A cysteine in a surface loop, flanked by a threonine and a glycine, lay in the middle of the site that a 70-residue minibinder was modelled to cover. The target was the DUF5348 domain-containing protein of Chakrabartyella piscis.

Target sequence: MITIQKALTDLKAVSYDFKKIAKQTGFEEYGDMSHLEVDYDNAEQVFYAHELNSIIDKIDDMVHRINYLNRPVCQTTTLHKNSNGRFETVSGHEYTCGSGIECLIDDDGEQEWVWASVEYSDRYYITCYGNPPLKSGMTVRIRG

Starting binder sequence: MRRVTLDELRRFLNGDYSEEIFRQMVDGGVTEADLYFLKDYVDLLDRGRDLSYYQDRRYDKLMQRVYRHR

Co-folded model of the target and the binder:
Amino acid sequence: MITIQKALTDLKAVSYDFKKIAKQTGFEEYGDMSHLEVDYDNAEQVFYAHELNSIIDKIDDMVHRINYLNRPVCQTTTLHKNSNGRFETVSGHEYTCGSGIECLIDDDGEQEWVWASVEYSDRYYITCYGNPPLKSGMTVRIRG
Amino acid sequence: MRRVTLDELRRFLNGDYSEEIFRQMVDGGVTEADLYFLKDYVDLLDRGRDLSYYQDRRYDKLMQRVYRHR
């Protein structure tokens, strides 16, 4: 039996090695692995370079998620629509396309926290089951 | 290989674009959803606001795609 806290702590400890490996390839903001030796005239090497890029990108995302979940919630509050047509918290934290959001969703009388992305199509919504629109009064939380 | 500059992107998003930049965006597969994302991204930069990990990651991948289809 393992607690949630121990699992998150243990994952964080392992994540440092993953981050180190990603850094050794030169993985950067543009997704390039500038320190990986690749002969771009060799189709086999190009194949492995693309697959390694995909793997390292997933590892980078995994490390980010581990670090994020290890941060404590510092604010739980509600959304309101601002003059720009965007949603923000009482403290002025604004949600735009690509923003991460932790939102309390009501599904058939049951509430659950979801961690999703904010997107826009005709209105701002979050990328979870049903793509619910953002609304004033929705409960959100922010980590420290 | 010339990257799309931030200033060129701003002009593109405001409808003031060259034929070259338009072709780069189309050839790079920029979708309507990507355009709304880019508008928000540039707005945050212009306002000096912090970008999230996922916003920077998405921007980088998108621009790499556009860059390769110069």
């Amino acid at each position: 039996m393992i607690t949630i806290q121990k699992a998150l702590t243990d994952l964080k400890a392992v994540s440092y090695d993953f981050k180190k490996i990603a850094k050794q390839t030169g993985f950067e903001e543009y997704g390039d692995m500038s320190h990986l030796e690749v002969d771009y005239d060799n189709a086999e090497q190009v194949f492995y370079a693309h697959e390694l890029n995909s793997i390292i990108d997933k590892i980078d995302d995994m490390v980010h998620r581990i670090n994020y979940l290890n941060r404590p919630v510092c604010q739980t509050t509600t959304l309101h629509k601002n003059s720009n047509g965007r949603f923000e918290t009482v403290s002025g934290h604004e949600y735009t396309c690509g923003s991460g959001i932790e939102c309390l969703i009501d599904d058939d009388g049951e509430q659950e926290w979801v961690w999703a992305s904010v997107e826009y199509s005709d209105r701002y919504y979050i990328t979870c089951y049903g793509n619910p629109p953002l609304k004033s009064g929705m409960t959100v939380r922010i980590r420290g | 290989m010339r990257r799309v500059t931030l200033d060129e992107l701003r002009r593109f998003l405001n409808g003031d674009y060259s034929e070259e930049i338009f072709r780069q965006m189309v050839d790079g597969g920029v979708t309507e959803a990507d355009l709304y994302f880019l508008k928000d991204y540039v707005d945050l930069l212009d306002r000096g606001r912090d970008l999230s990990y996922y916003q920077d990651r998405r921007y980088d991948k998108l621009m790499q795609r556009v860059y390769r289809h110069r």

All structures and binding effects described here were computed, and none was measured. Binder helix 3 lay against that cysteine, C97, while helix 4 reached the target's acidic D57, D60 and D61. Each design was built from and compared with the reference, the best binder up to that point.

The first design combined F37L, L44H, Q55E and R57H. F37 had rested on target C97 and G98, L44 had met target T96, Q55 had hydrogen-bonded to target T96, C97 and S99, and R57 had paired with target D57 and D61. Put simply, these swaps were predicted to make the binder stick far less tightly. No reliable pose emerged. Losing a positive charge and adding a negative one plausibly suited this acidic surface poorly, though no swap could be blamed alone.

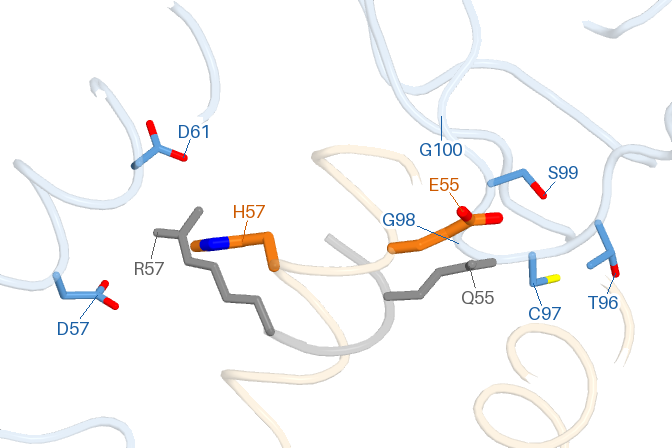
Q55E and R57H near target D57, D61 and T96 to G100, with old side chains gray, new ones orange and target residues blue. Dashes in these pictures mark polar contacts in a single prediction; a bond that most other predictions lack is treated as absent in the text.

Next came Y36L, Q55L and R57Y, replacing a ring that leaned on target Y120, the amide bonded to the cysteine's loop and the arginine paired with target D57 and D61. Applied to the starting binder, they yielded a much looser predicted binder. Its position on the target was uncertain, perhaps because leucine cannot supply glutamine's hydrogen bonds, nor tyrosine arginine's charge.

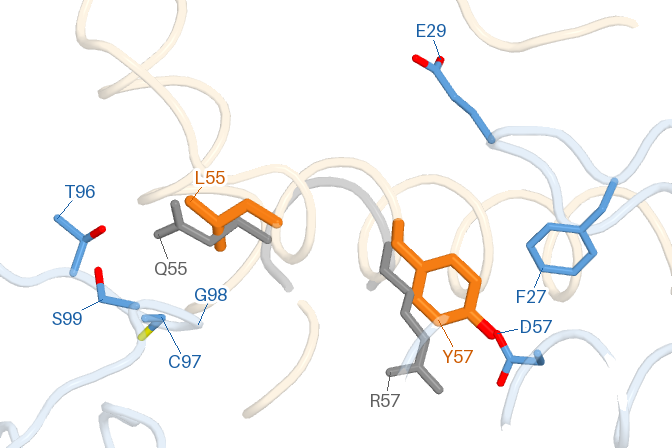
Q55L and R57Y, overlaid on the reference pose, near target E29, D57 and T96 to S99.

F37W enlarged the ring on target C97 and G98, while D40A removed a carboxylate that had paired with target R86 and hydrogen-bonded to target Y124 and the C97 backbone. According to the prediction, this variant bound far worse than the reference. It could not be placed with confidence, and either crowding or the missing polar bonds might have been responsible.

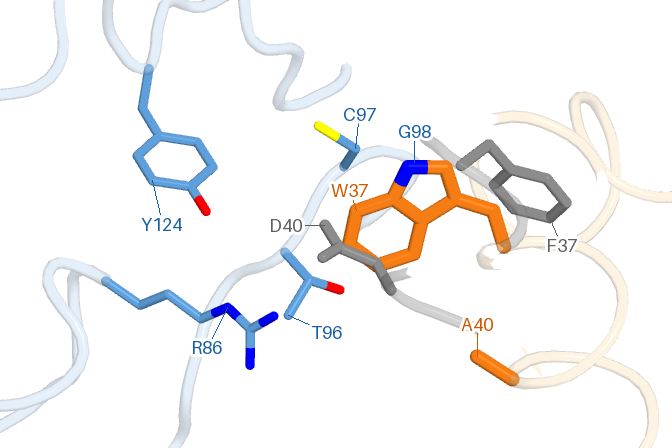
F37W and D40A with target R86, T96, C97, G98 and Y124.

S52E changed a binder loop serine that only grazed target G98. With this swap, predicted binding improved, and the design became the reference. The glutamate lay against target S99 and hydrogen-bonded to it and to the G100 backbone, while binder Y54 gained a hydrogen bond to target R65. The longer side chain probably reached donors on the target strand that serine could not.

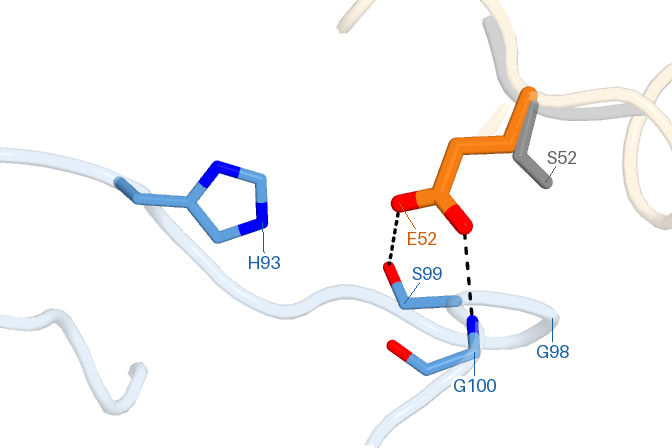
S52E with target H93, G98, S99 and G100.

Y53A trimmed a tyrosine that had hydrogen-bonded to target D60 and rested against it and target H64. Put simply, the swap made the modelled binder stick far less tightly. Alanine only brushed H64, and binder Y54 lost its bond to target R65. As the sole change, it suggested that the target helix needed the tyrosine's broad ring, its hydroxyl or both.

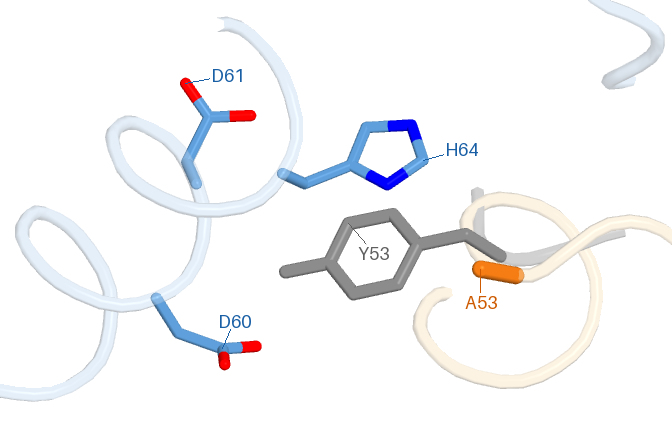
Y53A with target D60, D61 and H64.

Another design carried D40L, L44A, R49S and E52L. D40 had linked target R86, C97 and Y124, L44 had touched target T96, R49 had skimmed target G92, and E52 had held target S99 and G100. These swaps yielded a far looser binder in the prediction, with no dependable pose. Leucines at 40 and 52 would have left polar target groups without partners, a likely contribution.

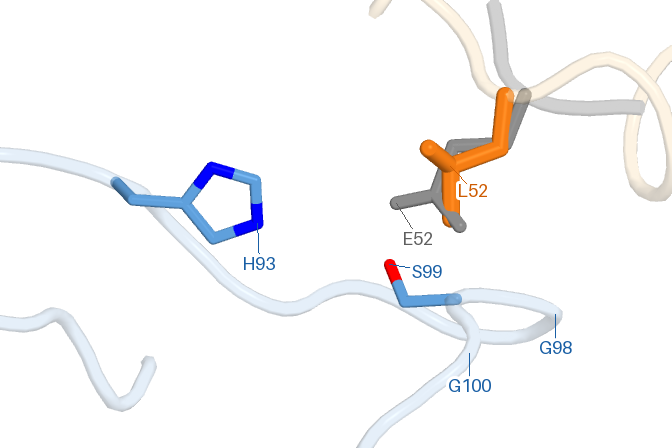
E52L, overlaid on the reference pose, near target H93 and G98 to G100.

F37A removed the ring on target C97 and G98, and D60Y replaced a binder aspartate that had no lasting contact. According to the prediction, the pair bound far worse than the reference. The new tyrosine lay on target Y30 and G31 and hydrogen-bonded to the Y30 backbone and D32, but A37 scarcely reached C97. Lost packing at the centre may have outweighed those gains at the edge.

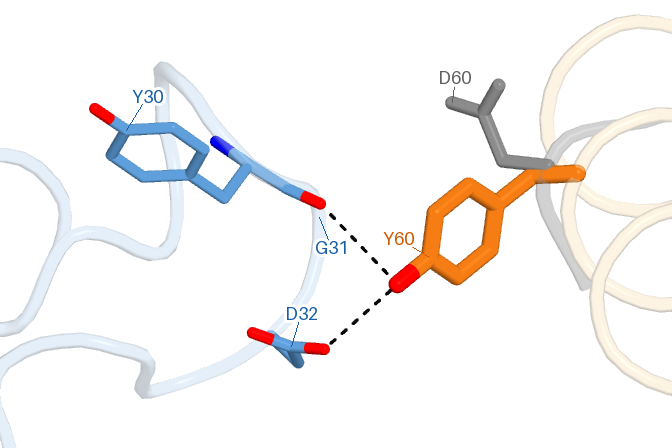
Binder swap D60Y with target Y30, G31 and D32.

A33V enlarged a helix 3 alanine that had no steady partner on the target. With it, computed binding held about steady, and the swap was not kept. Valine came just within reach of target E119, Y120 and Y125, apparently burying too little surface to matter.

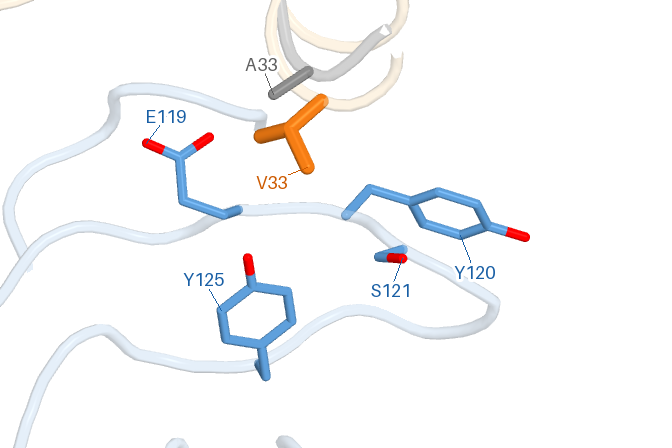
A33V with target E119, Y120, S121 and Y125.

F37A then appeared with Y54E and Q55F. Besides the ring on target C97, this replaced Y54, which had bonded to target D61 and R65 and leaned on H64, and Q55, the partner of target T96, C97 and S99. Put simply, the trio was expected to stick far less tightly. No convincing complex formed in the model, possibly because both F37 and Q55 had been withdrawn from the same central loop.

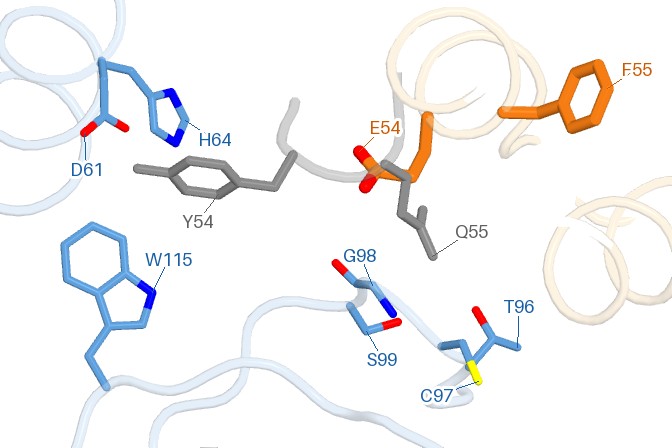
Y54E and Q55F, overlaid on the reference pose, near target D61, H64 and T96 to S99.

D40E, Y54E and K61R altered the aspartate paired with target R86, the tyrosine on target D61 and H64, and a lysine that met target Y30 and D57. Applied to the reference, they yielded a looser predicted binder. E40 and R61 kept their predecessors' contacts, but E54 held only H64. Binder R47 also lost its salt bridge to target E94, and binder Y53 a hydrogen bond to target D60. The longer acid at 40 may have shifted the fit, or target D61 may have repelled E54.

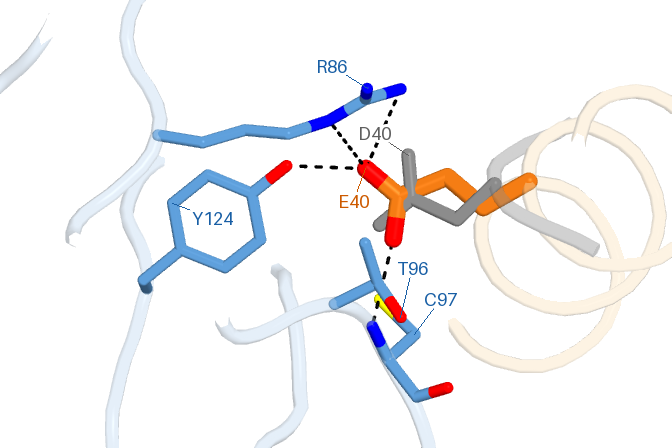
D40E with target R86, T96, C97 and Y124.

Y36F, F37D and Y54W changed the aromatic residues lying on target Y120, on C97 and G98, and on D61 and H64, respectively. According to the prediction, this variant bound far worse than the reference, and its pose was unresolved. Putting a charge where F37 had supplied a nonpolar face seemed the likeliest cause, although that swap was not isolated.

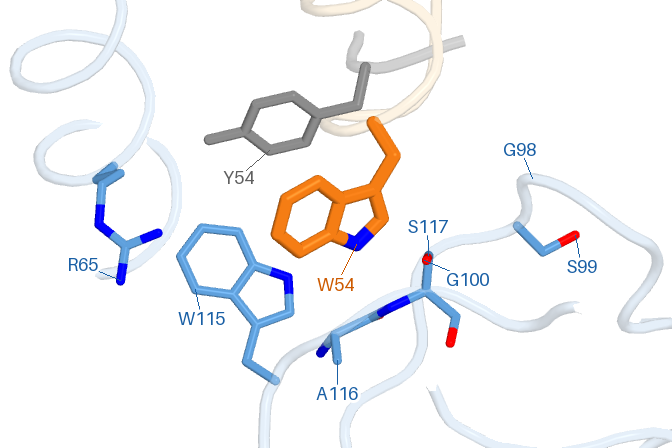
Y54W with target R65, G98 to G100 and W115 to S117.

L51P, D60Y and Q64R followed. Binder L51 and D60 had made no stable contact, and Q64 had only grazed target G31. With these swaps, modelled binding improved, and all three entered the reference. Y60 settled on target E29 and Y30, R64 bonded to the Y30 backbone and touched G31, and binder D56 and R57 also closed on Y30. Trading an acid for a ring beside target E29 plausibly helped. P51 stayed clear of the target, though it might have stiffened the binder's loop.

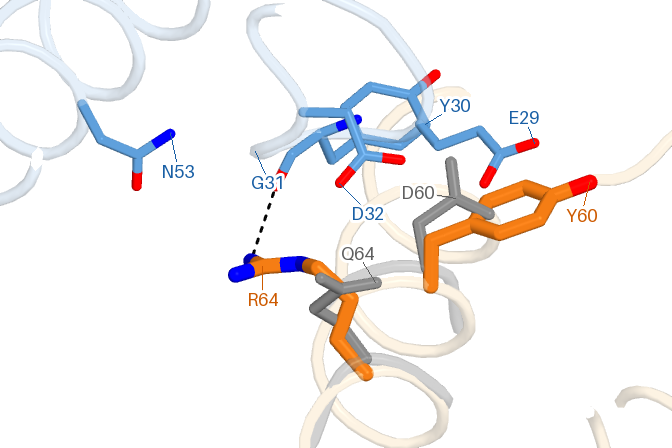
Binder swaps Q64R and D60Y with target E29 to D32 and N53.

The next design joined Q24A, A33V, Y54G and R64N. Q24 and A33 had lacked steady contacts, Y54 had engaged target D61, H64 and R65, and R64 had held target Y30 and G31. Put simply, the set made the binder stick more tightly in the prediction, and it became the reference. A24 remained off the target, the other new residues touched it only faintly, and binder K61 gained packing on target D57. These contacts did not explain the gain, but Y54 was evidently dispensable in this setting.

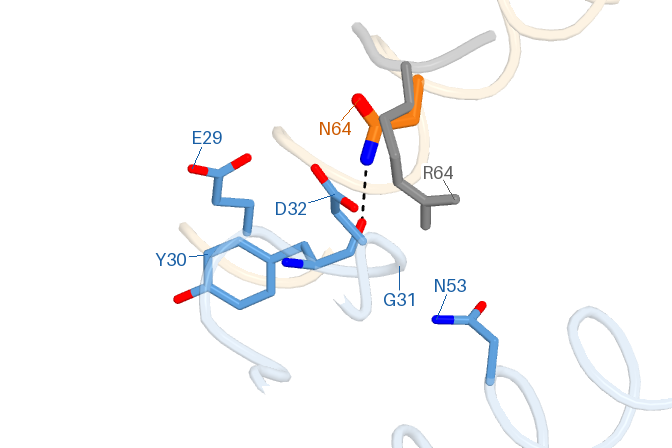
R64N with target E29 to D32 and N53.

R57K replaced the arginine that paired with target D57 and D61, and Y60F took the hydroxyl off the ring on target Y30. Together they yielded a predicted binder roughly equivalent to the reference, which was retained. K57 kept a salt bridge to D57 but not D61, and F60 still lay on Y30. A positive charge and an aromatic ring seemed sufficient at these positions.

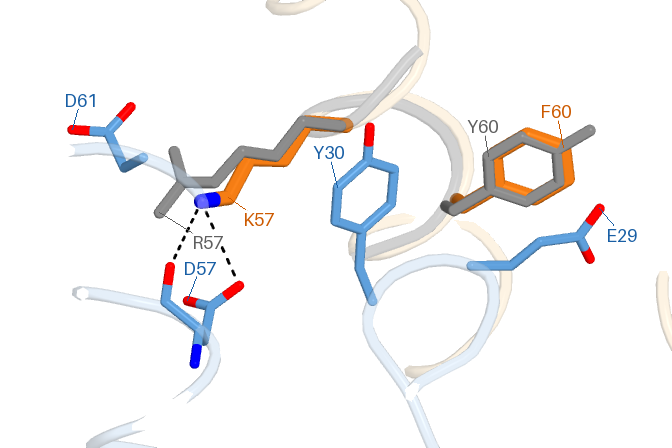
R57K and Y60F with target E29, Y30, D57 and D61.

K61L put a nonpolar side chain in place of the lysine that lay against target D57 and formed a salt bridge with it. According to the prediction, the variant bound much like the reference, and it was set aside. Leucine preserved the packing without the charge, and binder R3 lost its pairing with target E29. Those salt bridges probably added little, as is common where water competes for the charges.

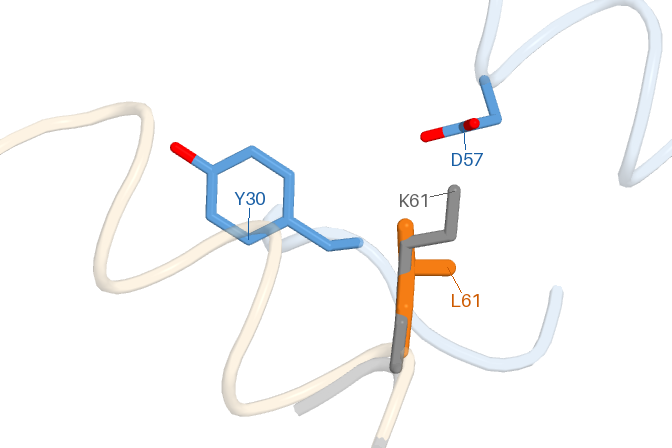
K61L with target Y30 and D57.

R3V, V33I, E52R and Y60P came as a group. R3 had paired with target E29, V33 had skimmed target E119, Y120 and Y125, E52 had held target S99 and G100, and Y60 had covered target Y30. With these swaps, predicted binding weakened sharply, leaving no trustworthy pose. Arginine could not accept a backbone hydrogen bond as glutamate could, and proline may have distorted helix 4.

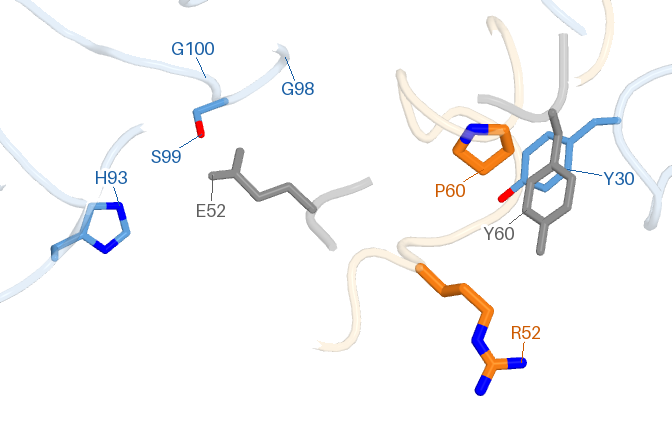
E52R and Y60P, overlaid on the reference pose, near target Y30, H93 and G98 to G100.

V33E, D43S, R58Y and K61R changed the valine near target E119 and the salt-bridge partners of target R86, E119 and D57, respectively. Put simply, the computed result was a binder that stuck far less tightly. Its placement was unreliable, but adding an acid near E119 while removing that residue's arginine partner could have caused repulsion, and serine could not balance the charge of R86.

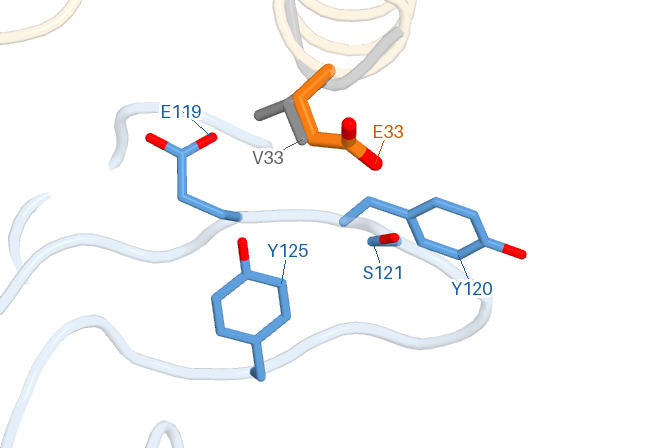
V33E, overlaid on the reference pose, near target E119, Y120, S121 and Y125.

R58Q and K61R replaced the residues paired with target E119 and D57. Applied to the reference, they yielded a tighter predicted binder and were kept. Q58 hydrogen-bonded to E119, and R61 maintained the salt bridge to D57. Binder V33 now rested on E119, and binder R3 and N64 on target Y30, with R3 leaving target E29. The shorter glutamine may have allowed a closer fit, although neither swap was tested alone.

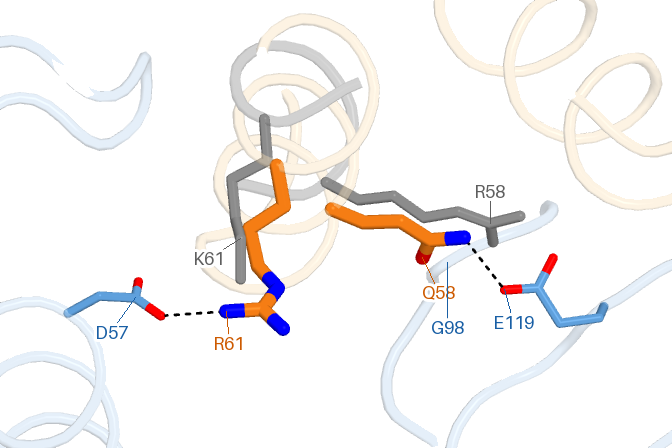
K61R and R58Q with target D57, G98 and E119.

That design was the best overall, predicted to bind far better than the start. It carried Q24A, A33V, L51P, S52E, Y54G, R58Q, D60Y, K61R and Q64N.

Final binder sequence: MRRVTLDELRRFLNGDYSEEIFRAMVDGGVTEVDLYFLKDYVDLLDRGRDPEYGQDRQYYRLMNRVYRHR

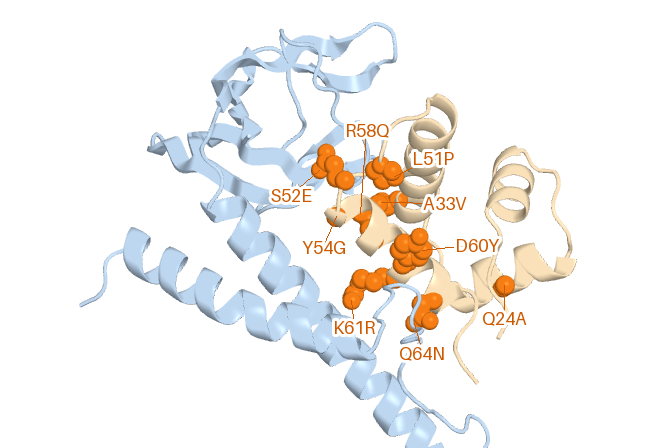
The final complex, with the target pale blue, the binder pale orange and side chains that differ from the start as orange spheres.

The predictions favored a binder that met the target's C97 loop with a phenyl ring at 37, a short acid at 40 that also reached target R86 and Y124, and a hydrogen-bonding amide at 55. Every design that altered these fared worse, though always alongside other swaps. Single swaps gave firmer support for a tyrosine at 53, against target D60 and H64, and a glutamate at 52, reaching target S99 and G100.

Around that core, the favored designs placed a positive residue at 57 facing target D57, an aromatic ring at 60 on target Y30, and a glutamine at 58 beside target E119. Binder positions 54, 61 and 64 were more forgiving. The predictions argued against shrinking the rings at 37 and 53 or making 40, 52 and 55 nonpolar, and, more tentatively, against reversing the charge at 52, putting proline in helix 4 or adding acids beside the target's own.